# Substitutions in a nanobody directed at an enterobacterial prophage protein

The surface covered by the binder is a helical face of a prophage protein from Enterobacteriaceae, where aliphatic side chains lie among polar and charged ones. The binder is a nanobody (VHH) of 119 residues. Every structure and binding effect described here is computed rather than measured.

Target sequence, possibly a single domain of the protein: MCNKTTPDAAEEAMQILIRALVDVTHMVEIMERKSQSEHEKRKLKTIKIIAKNSLIKVTDILNEDIKRIREKICDA

Starting nanobody: QVKLQESGGGLVQPGGSLRLSCASSVPVSRIFRTGWYRQAPGKQRELVAGIHFAGFTNYADSVKGRFTISRDDAKNTVFLQMNSLTTEDTAVYYCNANVFINRRLNGYWGQGTQVTVSS

Backbone model:
Amino acid sequence: MCNKTTPDAAEEAMQILIRALVDVTHMVEIMERKSQSEHEKRKLKTIKIIAKNSLIKVTDILNEDIKRIREKICDA
Amino acid sequence: QVKLQESGGGLVQPGGSLRLSCASSVPVSRIFRTGWYRQAPGKQRELVAGIHFAGFTNYADSVKGRFTISRDDAKNTVFLQMNSLTTEDTAVYYCNANVFINRRLNGYWGQGTQVTVSS
């Protein structure tokens, strides 16, 4: 039984995480621009790198693994 | 619907360079992320490079220092400059765009452009 049009729970969870990571990145960028402390800016850059790296990985999984899994199930 | 068209592929000798282009039917400034993926025969498609709406970029380890992704909002195009090519870079290269529609991130793909690195 194959239903290509119904989002599965894994995809929905990833969409929630993607939105959260985008929000975190945006908030950190705003805080970085408003900060006048070089120590605070360095900490904010570290947090931004962590969030951006996670967003890159989650987006890559969304583009590659979930689509392949769905296609493989439908083809099998 | 977002449509993507790759160009710039071809045959090149090892050590050579190519510049791939990805033209978009929507302004690239509205795209959350544009990426280049490649697929060699018998292998799974792999990420090569990505550029996000805020301008930050990422690269596969195998291409770092040799490939550069860039975005030209005026030309509505994303580029992949590929230098110091080796036969291991031979693949079909696909442009990918992630766009939010109704708060959901969707992916769109071009049809691909062949890059062949051969003596």
């Amino acid at each position: 039984m194959c239903n290509k049009t119904t989002p599965d729970a894994a995809e929905e969870a990833m969409q929630i995480l993607i939105r959260a990571l985008v929000d975190v990145t945006h908030m950190v960028e705003i805080m970085e621009r408003k900060s006048q402390s070089e120590h605070e800016k360095r900490k904010l850059k570290t947090i931004k790198i962590i969030a951006k790296n996670s967003l890159i990985k989650v987006t890559d999984i969304l583009n590659e693994d979930i689509k392949r899994i769905r296609e493989k199930i439908c083809d099998a | 619907q977002v449509k993507l068209q790759e160009s710039g592929g071809g045959l090149v000798q090892p050590g050579g360079s190519l510049r791939l282009s990805c033209a978009s039917s929507v302004p690239v400034s509205r795209i959350f992320r544009t990426g280049w993926y490649r697929q060699a025969p018998g292998k799974q498609r792999e990420l090569v490079a990505g550029i996000h709406f805020a301008g930050f970029t990422n690269y596969a380890d195998s291409v770092k220092g040799r490939f550069t992704i860039s975005r030209d909002d005026a030309k509505n195009t994303v580029f992949l400059q590929m230098n110091s090519l080796t036969t291991e870079d031979t693949a079909v290269y696909y442009c990918n765009a992630n766009v939010f529609i109704n708060r959901r991130l969707n992916g769109y793909w071009g049809q691909g452009t062949q890059v062949t690195v051969s003596s």

Numbering runs sequentially along each chain and follows no antibody scheme. Substitutions always belong to the nanobody, and target residues are marked as such. Each candidate is built on the current lead and compared with it. The first lead is the starting nanobody, which cannot be placed reliably on the target.

## Candidate 1: p.His52Met, p.Phe56Tyr

In CDR2, methionine replaces His52 and Phe56 gains a hydroxyl; neither original residue has a known partner. Assuming the binder acquires both, the complex is predicted to be less stable. The candidate's placement is also uncertain, so contacts offer no explanation.

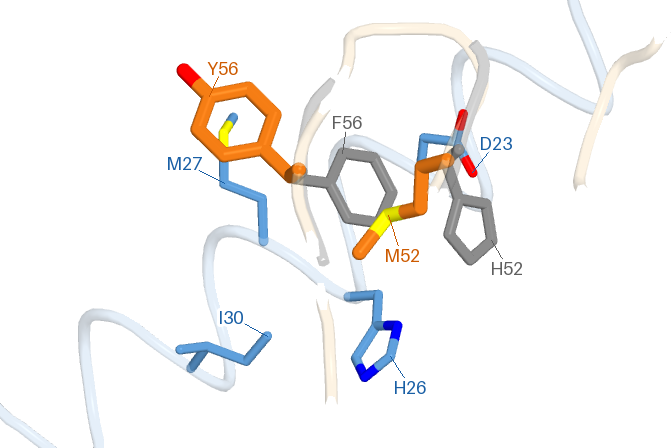
p.His52Met and p.Phe56Tyr near target Asp23, His26, Met27 and Ile30, with the old binder laid onto the new pose (old side chains gray, new ones orange, target residues blue). Throughout, dashed lines are the polar contacts of just the one model drawn; the text goes by what most predictions agree on, which may be fewer bonds.

## Candidate 2: p.Phe32Pro, p.Arg33Glu, p.Phe56Met

CDR1 trades Phe32 for proline and reverses the charge at 33, while CDR2 takes methionine at 56. No contacts can be assigned to the old residues. The set seems to hurt predicted binding. No dependable pose emerges, though proline may constrain the loop unfavorably.

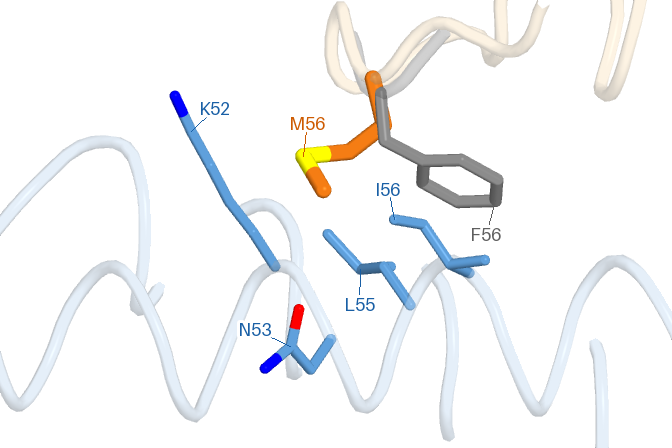
p.Phe56Met near target Lys52, Asn53, Leu55 and Ile56, with the old binder laid onto the new pose.

## Candidate 3: p.Phe32Ser, p.Arg103Gly

Two large side chains with undefined contacts are removed, Phe32 from CDR1 and Arg103 from CDR3. The computed effect on binding is negative. The binding mode stays unresolved; lost hydrophobic surface and a more flexible CDR3 are possible causes.

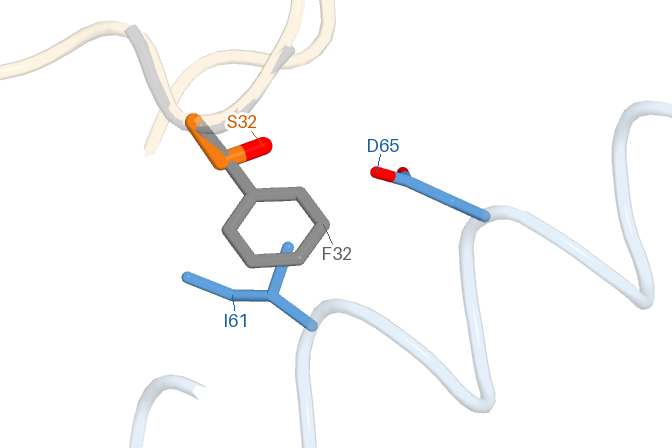
p.Phe32Ser near target Ile61 and Asp65, with the old binder laid onto the new pose.

## Candidate 4: p.Arg33Tyr, p.His52Tyr, p.Asn58Thr

Tyrosines replace Arg33 in CDR1 and His52 in CDR2, and threonine replaces Asn58, also in CDR2. None has an established partner. In predicted binding, the result is inferior to the current lead. The added rings do not settle the nanobody on the target.

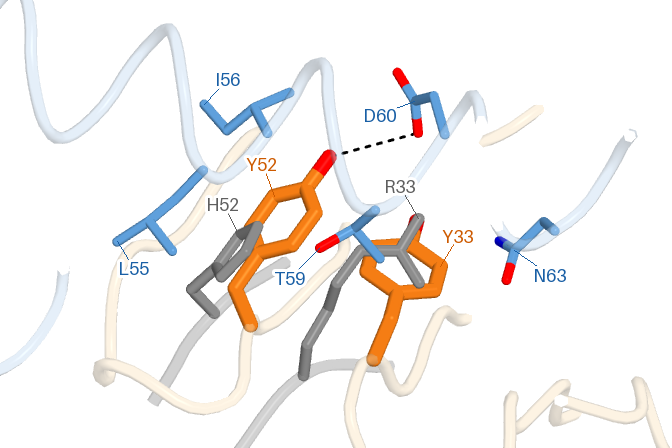
p.His52Tyr and p.Arg33Tyr with target Leu55, Ile56, Thr59, Asp60 and Asn63.

## Candidate 5: p.Phe56Glu, p.Leu105Val

An acid replaces Phe56 in CDR2, and the shorter valine replaces Leu105 in CDR3; what the old residues touch is unknown. With both, the complex is expected to be less stable. Each reduces hydrophobic surface, but no trustworthy model links this to the outcome.

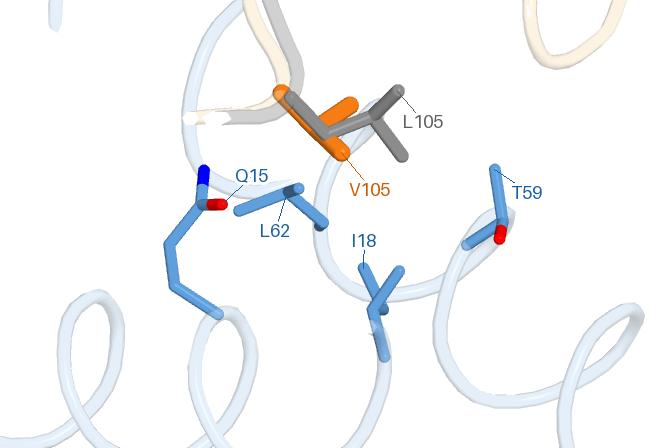
p.Leu105Val with target Gln15, Ile18, Thr59 and Leu62.

## Candidate 6: p.Phe56Trp, p.Leu105Phe

The same two positions, still without assigned contacts, grow to tryptophan and phenylalanine. This pair appears to hurt modelled binding. The placement remains ambiguous, which suggests that bulk at these sites is not enough to anchor the nanobody.

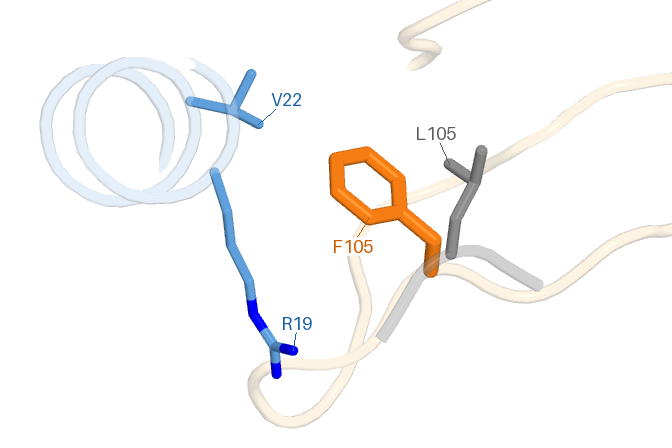
p.Leu105Phe near target Arg19 and Val22, with the old binder laid onto the new pose.

## Candidate 7: p.Phe56Leu, p.Leu105Asn

Phe56 becomes aliphatic and Leu105 becomes a polar amide of similar size, again with no known contacts beforehand. The predicted effect on binding is negative. The new side chains cannot be located reliably either, so the cause is open.

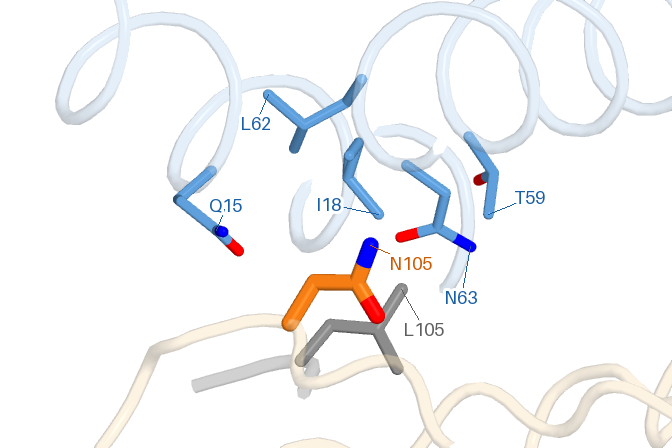
p.Leu105Asn with target Gln15, Ile18, Thr59, Leu62 and Asn63.

## Candidate 8: p.Arg33Glu, p.Phe56Ile

Charge reversal at Arg33 in CDR1 accompanies a branched isoleucine in place of Phe56 in CDR2. The old partners are undetermined. The pair presumably makes the binder inferior to the current lead in predicted affinity. No credible interface is available to explain why.

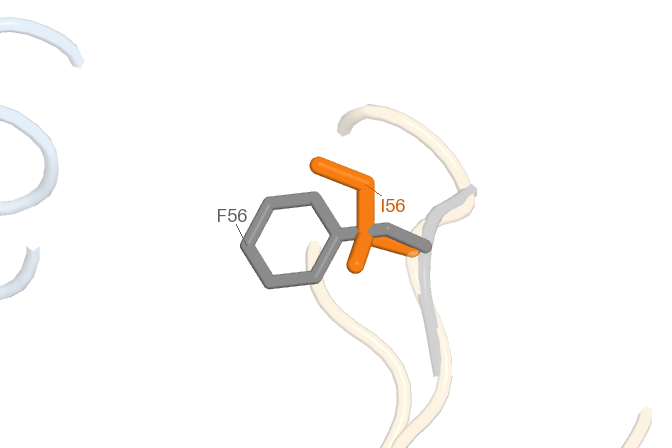
p.Phe56Ile, with the old binder laid onto the new pose and no target residue close enough to draw.

## Candidate 9: p.His52Tyr, p.Asn98Glu, p.Arg103Gly

Tyrosine at 52 in CDR2 is combined with a more acidic CDR3, which gains glutamate at 98 and loses Arg103. The old residues have no defined contacts. If the binder acquires all three, the modelled complex is less stable. Its geometry is too uncertain to interpret, and the starting nanobody remains the lead.

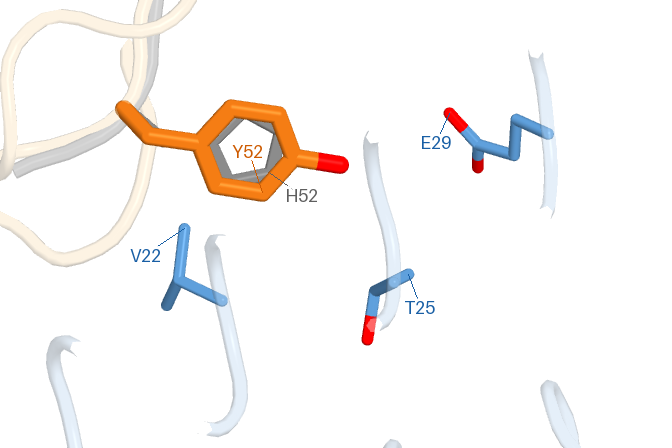
p.His52Tyr near target Val22, Thr25 and Glu29, with the old binder laid onto the new pose.

## Candidate 10: p.Val28Ile, p.His52Trp, p.Thr57Glu

Val28 in CDR1 grows to isoleucine, while in CDR2 His52 becomes tryptophan and Thr57 glutamate. None has a known partner beforehand. The set seems to help predicted binding, and the candidate becomes the current lead.

A defined pose now appears, with Trp52 lying against target Leu55, Ile56 and Thr59. Ile28 and Glu57 make no consistent contact. A broad indole plausibly suits this largely nonpolar patch better than the methionine or tyrosine tried earlier, although no candidate isolates its contribution.

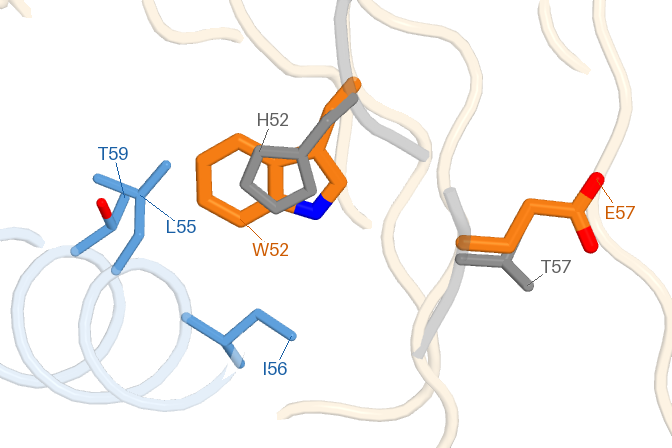
p.His52Trp and p.Thr57Glu with target Leu55, Ile56 and Thr59.

## Candidate 11: p.Ala54Leu, p.Asn106Tyr

Leucine replaces Ala54 in CDR2, which grazes target Glu29, and tyrosine replaces Asn106 in CDR3, which has no lasting contact. The computed effect on binding is positive, and both are carried forward.

Leu54 rests against target His26, whereas Tyr106 finds no regular partner. The longer aliphatic chain may extend the covered surface, but credit cannot be divided. The gain comes even though framework Tyr37 loses its hydrogen bond to target Asn63.

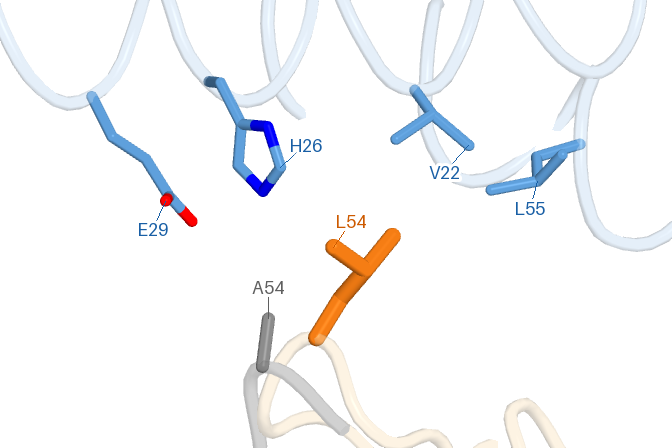
p.Ala54Leu with target Val22, His26, Glu29 and Leu55.

## Candidate 12: p.Asn98Lys, p.Arg103Ser, p.Leu105Tyr

All three substitutions fall in CDR3. Asn98 hydrogen-bonds to target Asn63. Arg103 forms a backbone hydrogen bond with target Arg19, despite their like charges. Leu105 forms one with target Gln15 and nestles against target Ile18 and Leu62.

In predicted binding, the candidate is far inferior to the current lead, and the defined pose is lost. Lysine may be unable to reproduce the short amide's hydrogen bond, and tyrosine may crowd the leucine's site.

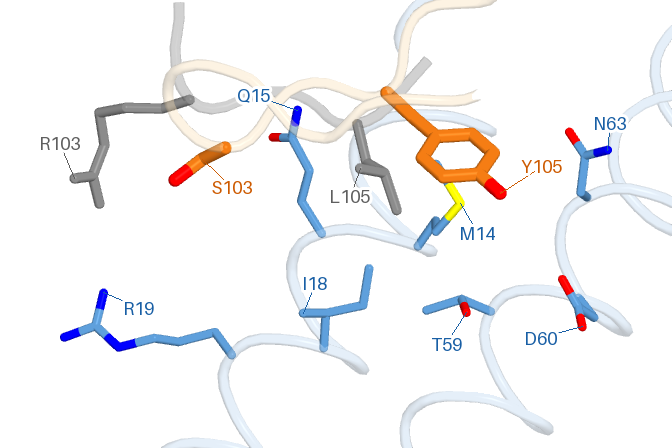
p.Leu105Tyr and p.Arg103Ser with target Met14, Gln15, Ile18, Arg19, Thr59, Asp60 and Asn63.

## Candidate 13: p.Phe56Glu, p.Asn58Tyr, p.Phe100His

In CDR2, Phe56 covers target Lys52 and Ile56, and Asn58 leans on that same isoleucine. In CDR3, Phe100 brushes target Ile18 and Arg19. Assuming they become glutamate, tyrosine and histidine, the complex is predicted to be much less stable.

The nanobody no longer docks convincingly. Glutamate could in principle pair with the target lysine, but it is probably a poor substitute for a ring over nonpolar carbon atoms. The other substitutions may share the blame.

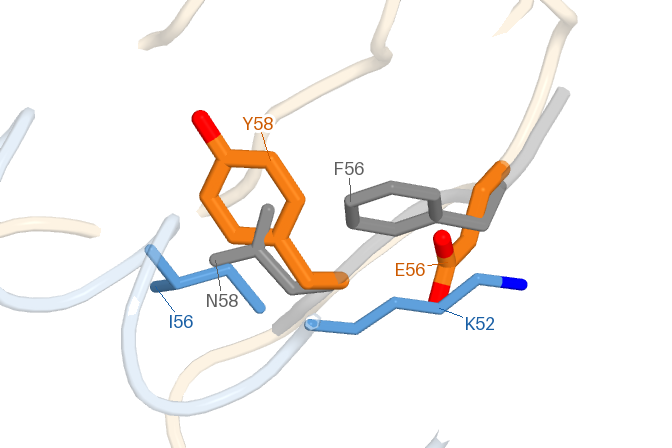
p.Phe56Glu and p.Asn58Tyr near target Lys52 and Ile56, with the variant laid onto the earlier design's pose.

## Candidate 14: p.Thr34Ile, p.Phe53Ser, p.Gly107Ala

Isoleucine replaces Thr34 in CDR1 and serine replaces Phe53 in CDR2, neither of which persistently touches the target. Alanine replaces Gly107 in CDR3, which skims target Asn63. The set seems to help predicted binding greatly, and the candidate becomes the current lead.

Contacts at these positions are essentially unchanged, but framework Tyr37 regains its hydrogen bond to target Asn63 and also presses against it. The benefit is probably indirect, perhaps through firmer loops or better internal packing. The contacts alone do not account for its size.

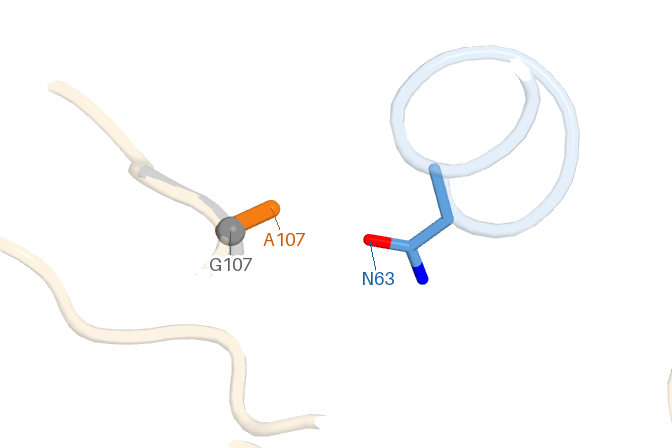
p.Gly107Ala with target Asn63.

## Candidate 15: p.Trp52Tyr, p.Asn98Ile, p.Arg103Tyr

Tyrosine replaces Trp52 in CDR2, which spans target Leu55, Ile56 and Thr59. In CDR3, isoleucine replaces Asn98, a hydrogen-bond partner of target Asn63. Another tyrosine replaces Arg103, which lies along target Arg19 and shares a backbone hydrogen bond with it.

The modelled effect on binding is strongly negative, and no reliable pose remains. An isoleucine side chain cannot hydrogen-bond, and the smaller ring at 52 probably covers less of the patch.

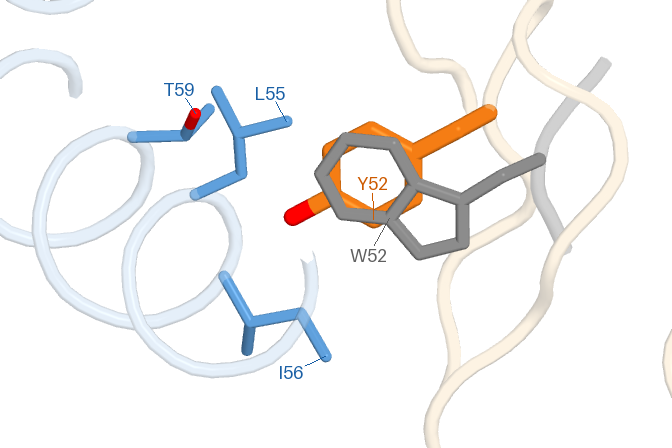
p.Trp52Tyr with target Leu55, Ile56 and Thr59.

## Candidate 16: p.Leu54Ser, p.Arg103Glu

Serine replaces Leu54 in CDR2, which in the current lead sits against target Thr25. Glutamate replaces Arg103 in CDR3, reversing the charge beside target Arg19. The pair presumably leaves the binder inferior to the current lead in predicted binding.

Glu103 does form a salt bridge with target Arg19, but the backbone hydrogen bond and close packing there disappear. Ser54 only grazes target Lys52. The new charge pair apparently fails to repay the losses at the two positions.

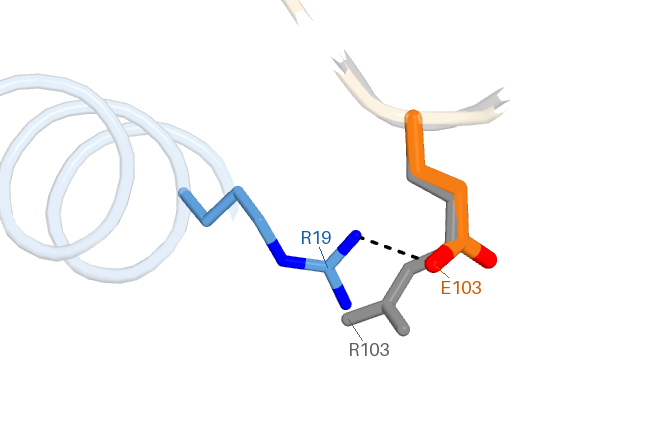
p.Arg103Glu with target Arg19.

## Candidate 17: p.Arg33Tyr, p.Trp52Thr, p.Arg103Trp

Arg33 in CDR1, in light contact with target Thr59 and Asn63, becomes tyrosine. Trp52, over target Leu55, Ile56 and Thr59, becomes threonine, and Arg103, alongside target Arg19, becomes tryptophan. With all three, the complex is expected to be far less stable.

The placement becomes uncertain. Threonine is probably too small to cover the indole's patch, and the rings added elsewhere evidently do not compensate.

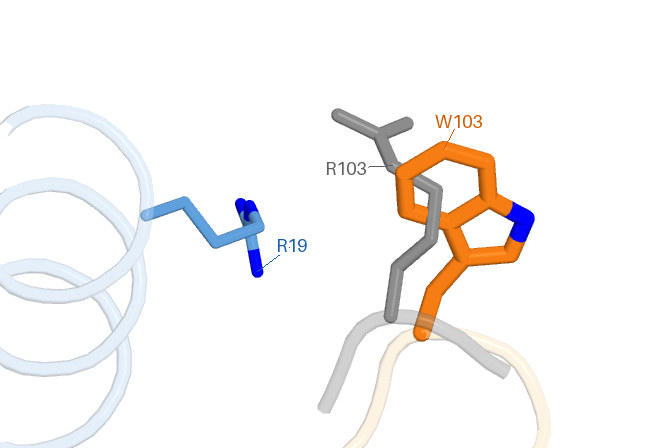
p.Arg103Trp near target Arg19, with the variant laid onto the earlier design's pose.

## Candidate 18: p.Trp52Tyr, p.Asn58Asp, p.Leu105Asp

Tyrosine replaces Trp52 on target Leu55, Ile56 and Thr59. Aspartates replace Asn58, which touches target Ile56, and Leu105, which meets target Gln15, Ile18 and Leu62. The set appears to hurt predicted binding severely.

The model loses its defined interface. Both carboxylates would face aliphatic side chains, where shedding water is costly, and this may compound the loss of the indole.

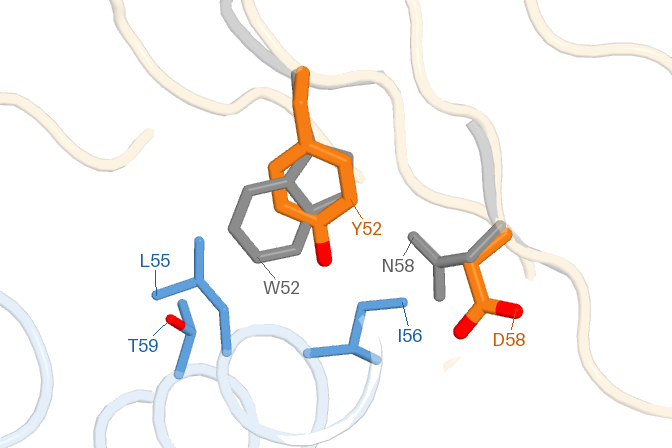
p.Trp52Tyr and p.Asn58Asp near target Leu55, Ile56 and Thr59, with the variant laid onto the earlier design's pose.

## Candidate 19: p.Phe32Thr, p.Phe56Thr, p.Leu105Phe

Threonines replace Phe32 in CDR1, which contacts target Val22 and Leu55, and Phe56 in CDR2, which covers target Lys52 and Ile56. Phenylalanine replaces Leu105 in CDR3, beside target Ile18 and Leu62. The computed effect on binding is strongly negative.

No dependable pose survives. Removing both rings probably strips away much nonpolar contact, and phenylalanine may not fit where leucine does.

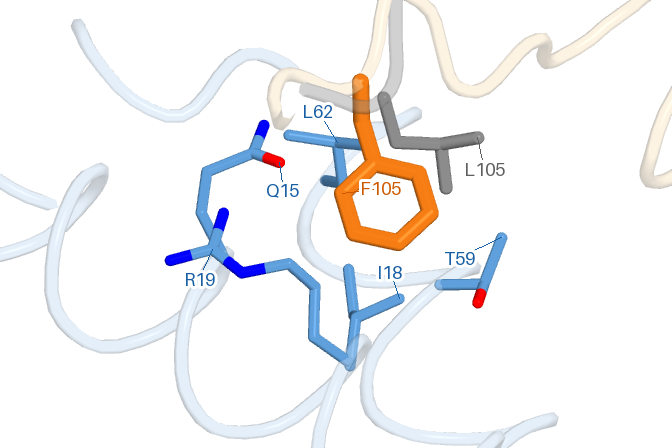
p.Leu105Phe near target Gln15, Ile18, Arg19, Thr59 and Leu62, with the variant laid onto the earlier design's pose.

## The final design

Candidate 14 is the best overall, carrying p.Val28Ile, p.Thr34Ile, p.His52Trp, p.Phe53Ser, p.Ala54Leu, p.Thr57Glu, p.Asn106Tyr and p.Gly107Ala. Its predicted binding is far better than that of the starting nanobody, and its interface is modelled with moderate confidence.

Final sequence: QVKLQESGGGLVQPGGSLRLSCASSVPISRIFRIGWYRQAPGKQRELVAGIWSLGFENYADSVKGRFTISRDDAKNTVFLQMNSLTTEDTAVYYCNANVFINRRLYAYWGQGTQVTVSS

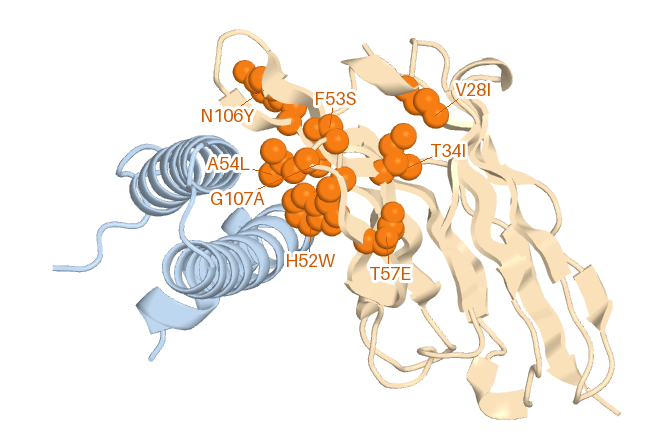
The whole final complex, with the target pale blue, the binder pale orange and the side chains that differ from the start as orange spheres.

## What the target wants from a binder

The predictions favor broad hydrophobic cover of the helical face. Trp52 spans target Leu55, Ile56 and Thr59, supported by aromatic rings at 32 (on target Val22 and Leu55), 56 (on target Lys52 and Ile56) and 100 (on target Ile18). Leucine suits position 54, against target Thr25, and position 105, against target Ile18 and Leu62.

They also favor neutral hydrogen-bonding groups around target Asn63, supplied by Tyr37, Asn96 and Asn98. The framework contributes further: Arg45 bonds to the backbone of that asparagine and Trp109 rests against it, while Tyr37 and Leu47 engage target Asp60. In CDR3, Arg104 forms salt bridges with target Glu11 and Glu12, and Arg103 and Leu105 make backbone hydrogen bonds with target Arg19 and Gln15, respectively.

The predictions disfavor smaller side chains at 52, loss of the rings at 32 and 56, replacement of Asn98 or Leu105, and acids facing the aliphatic patches. Reversing the charge at 103 is no assured gain, even when a salt bridge forms. Because every candidate combines substitutions, these preferences are inferences from groups of changes.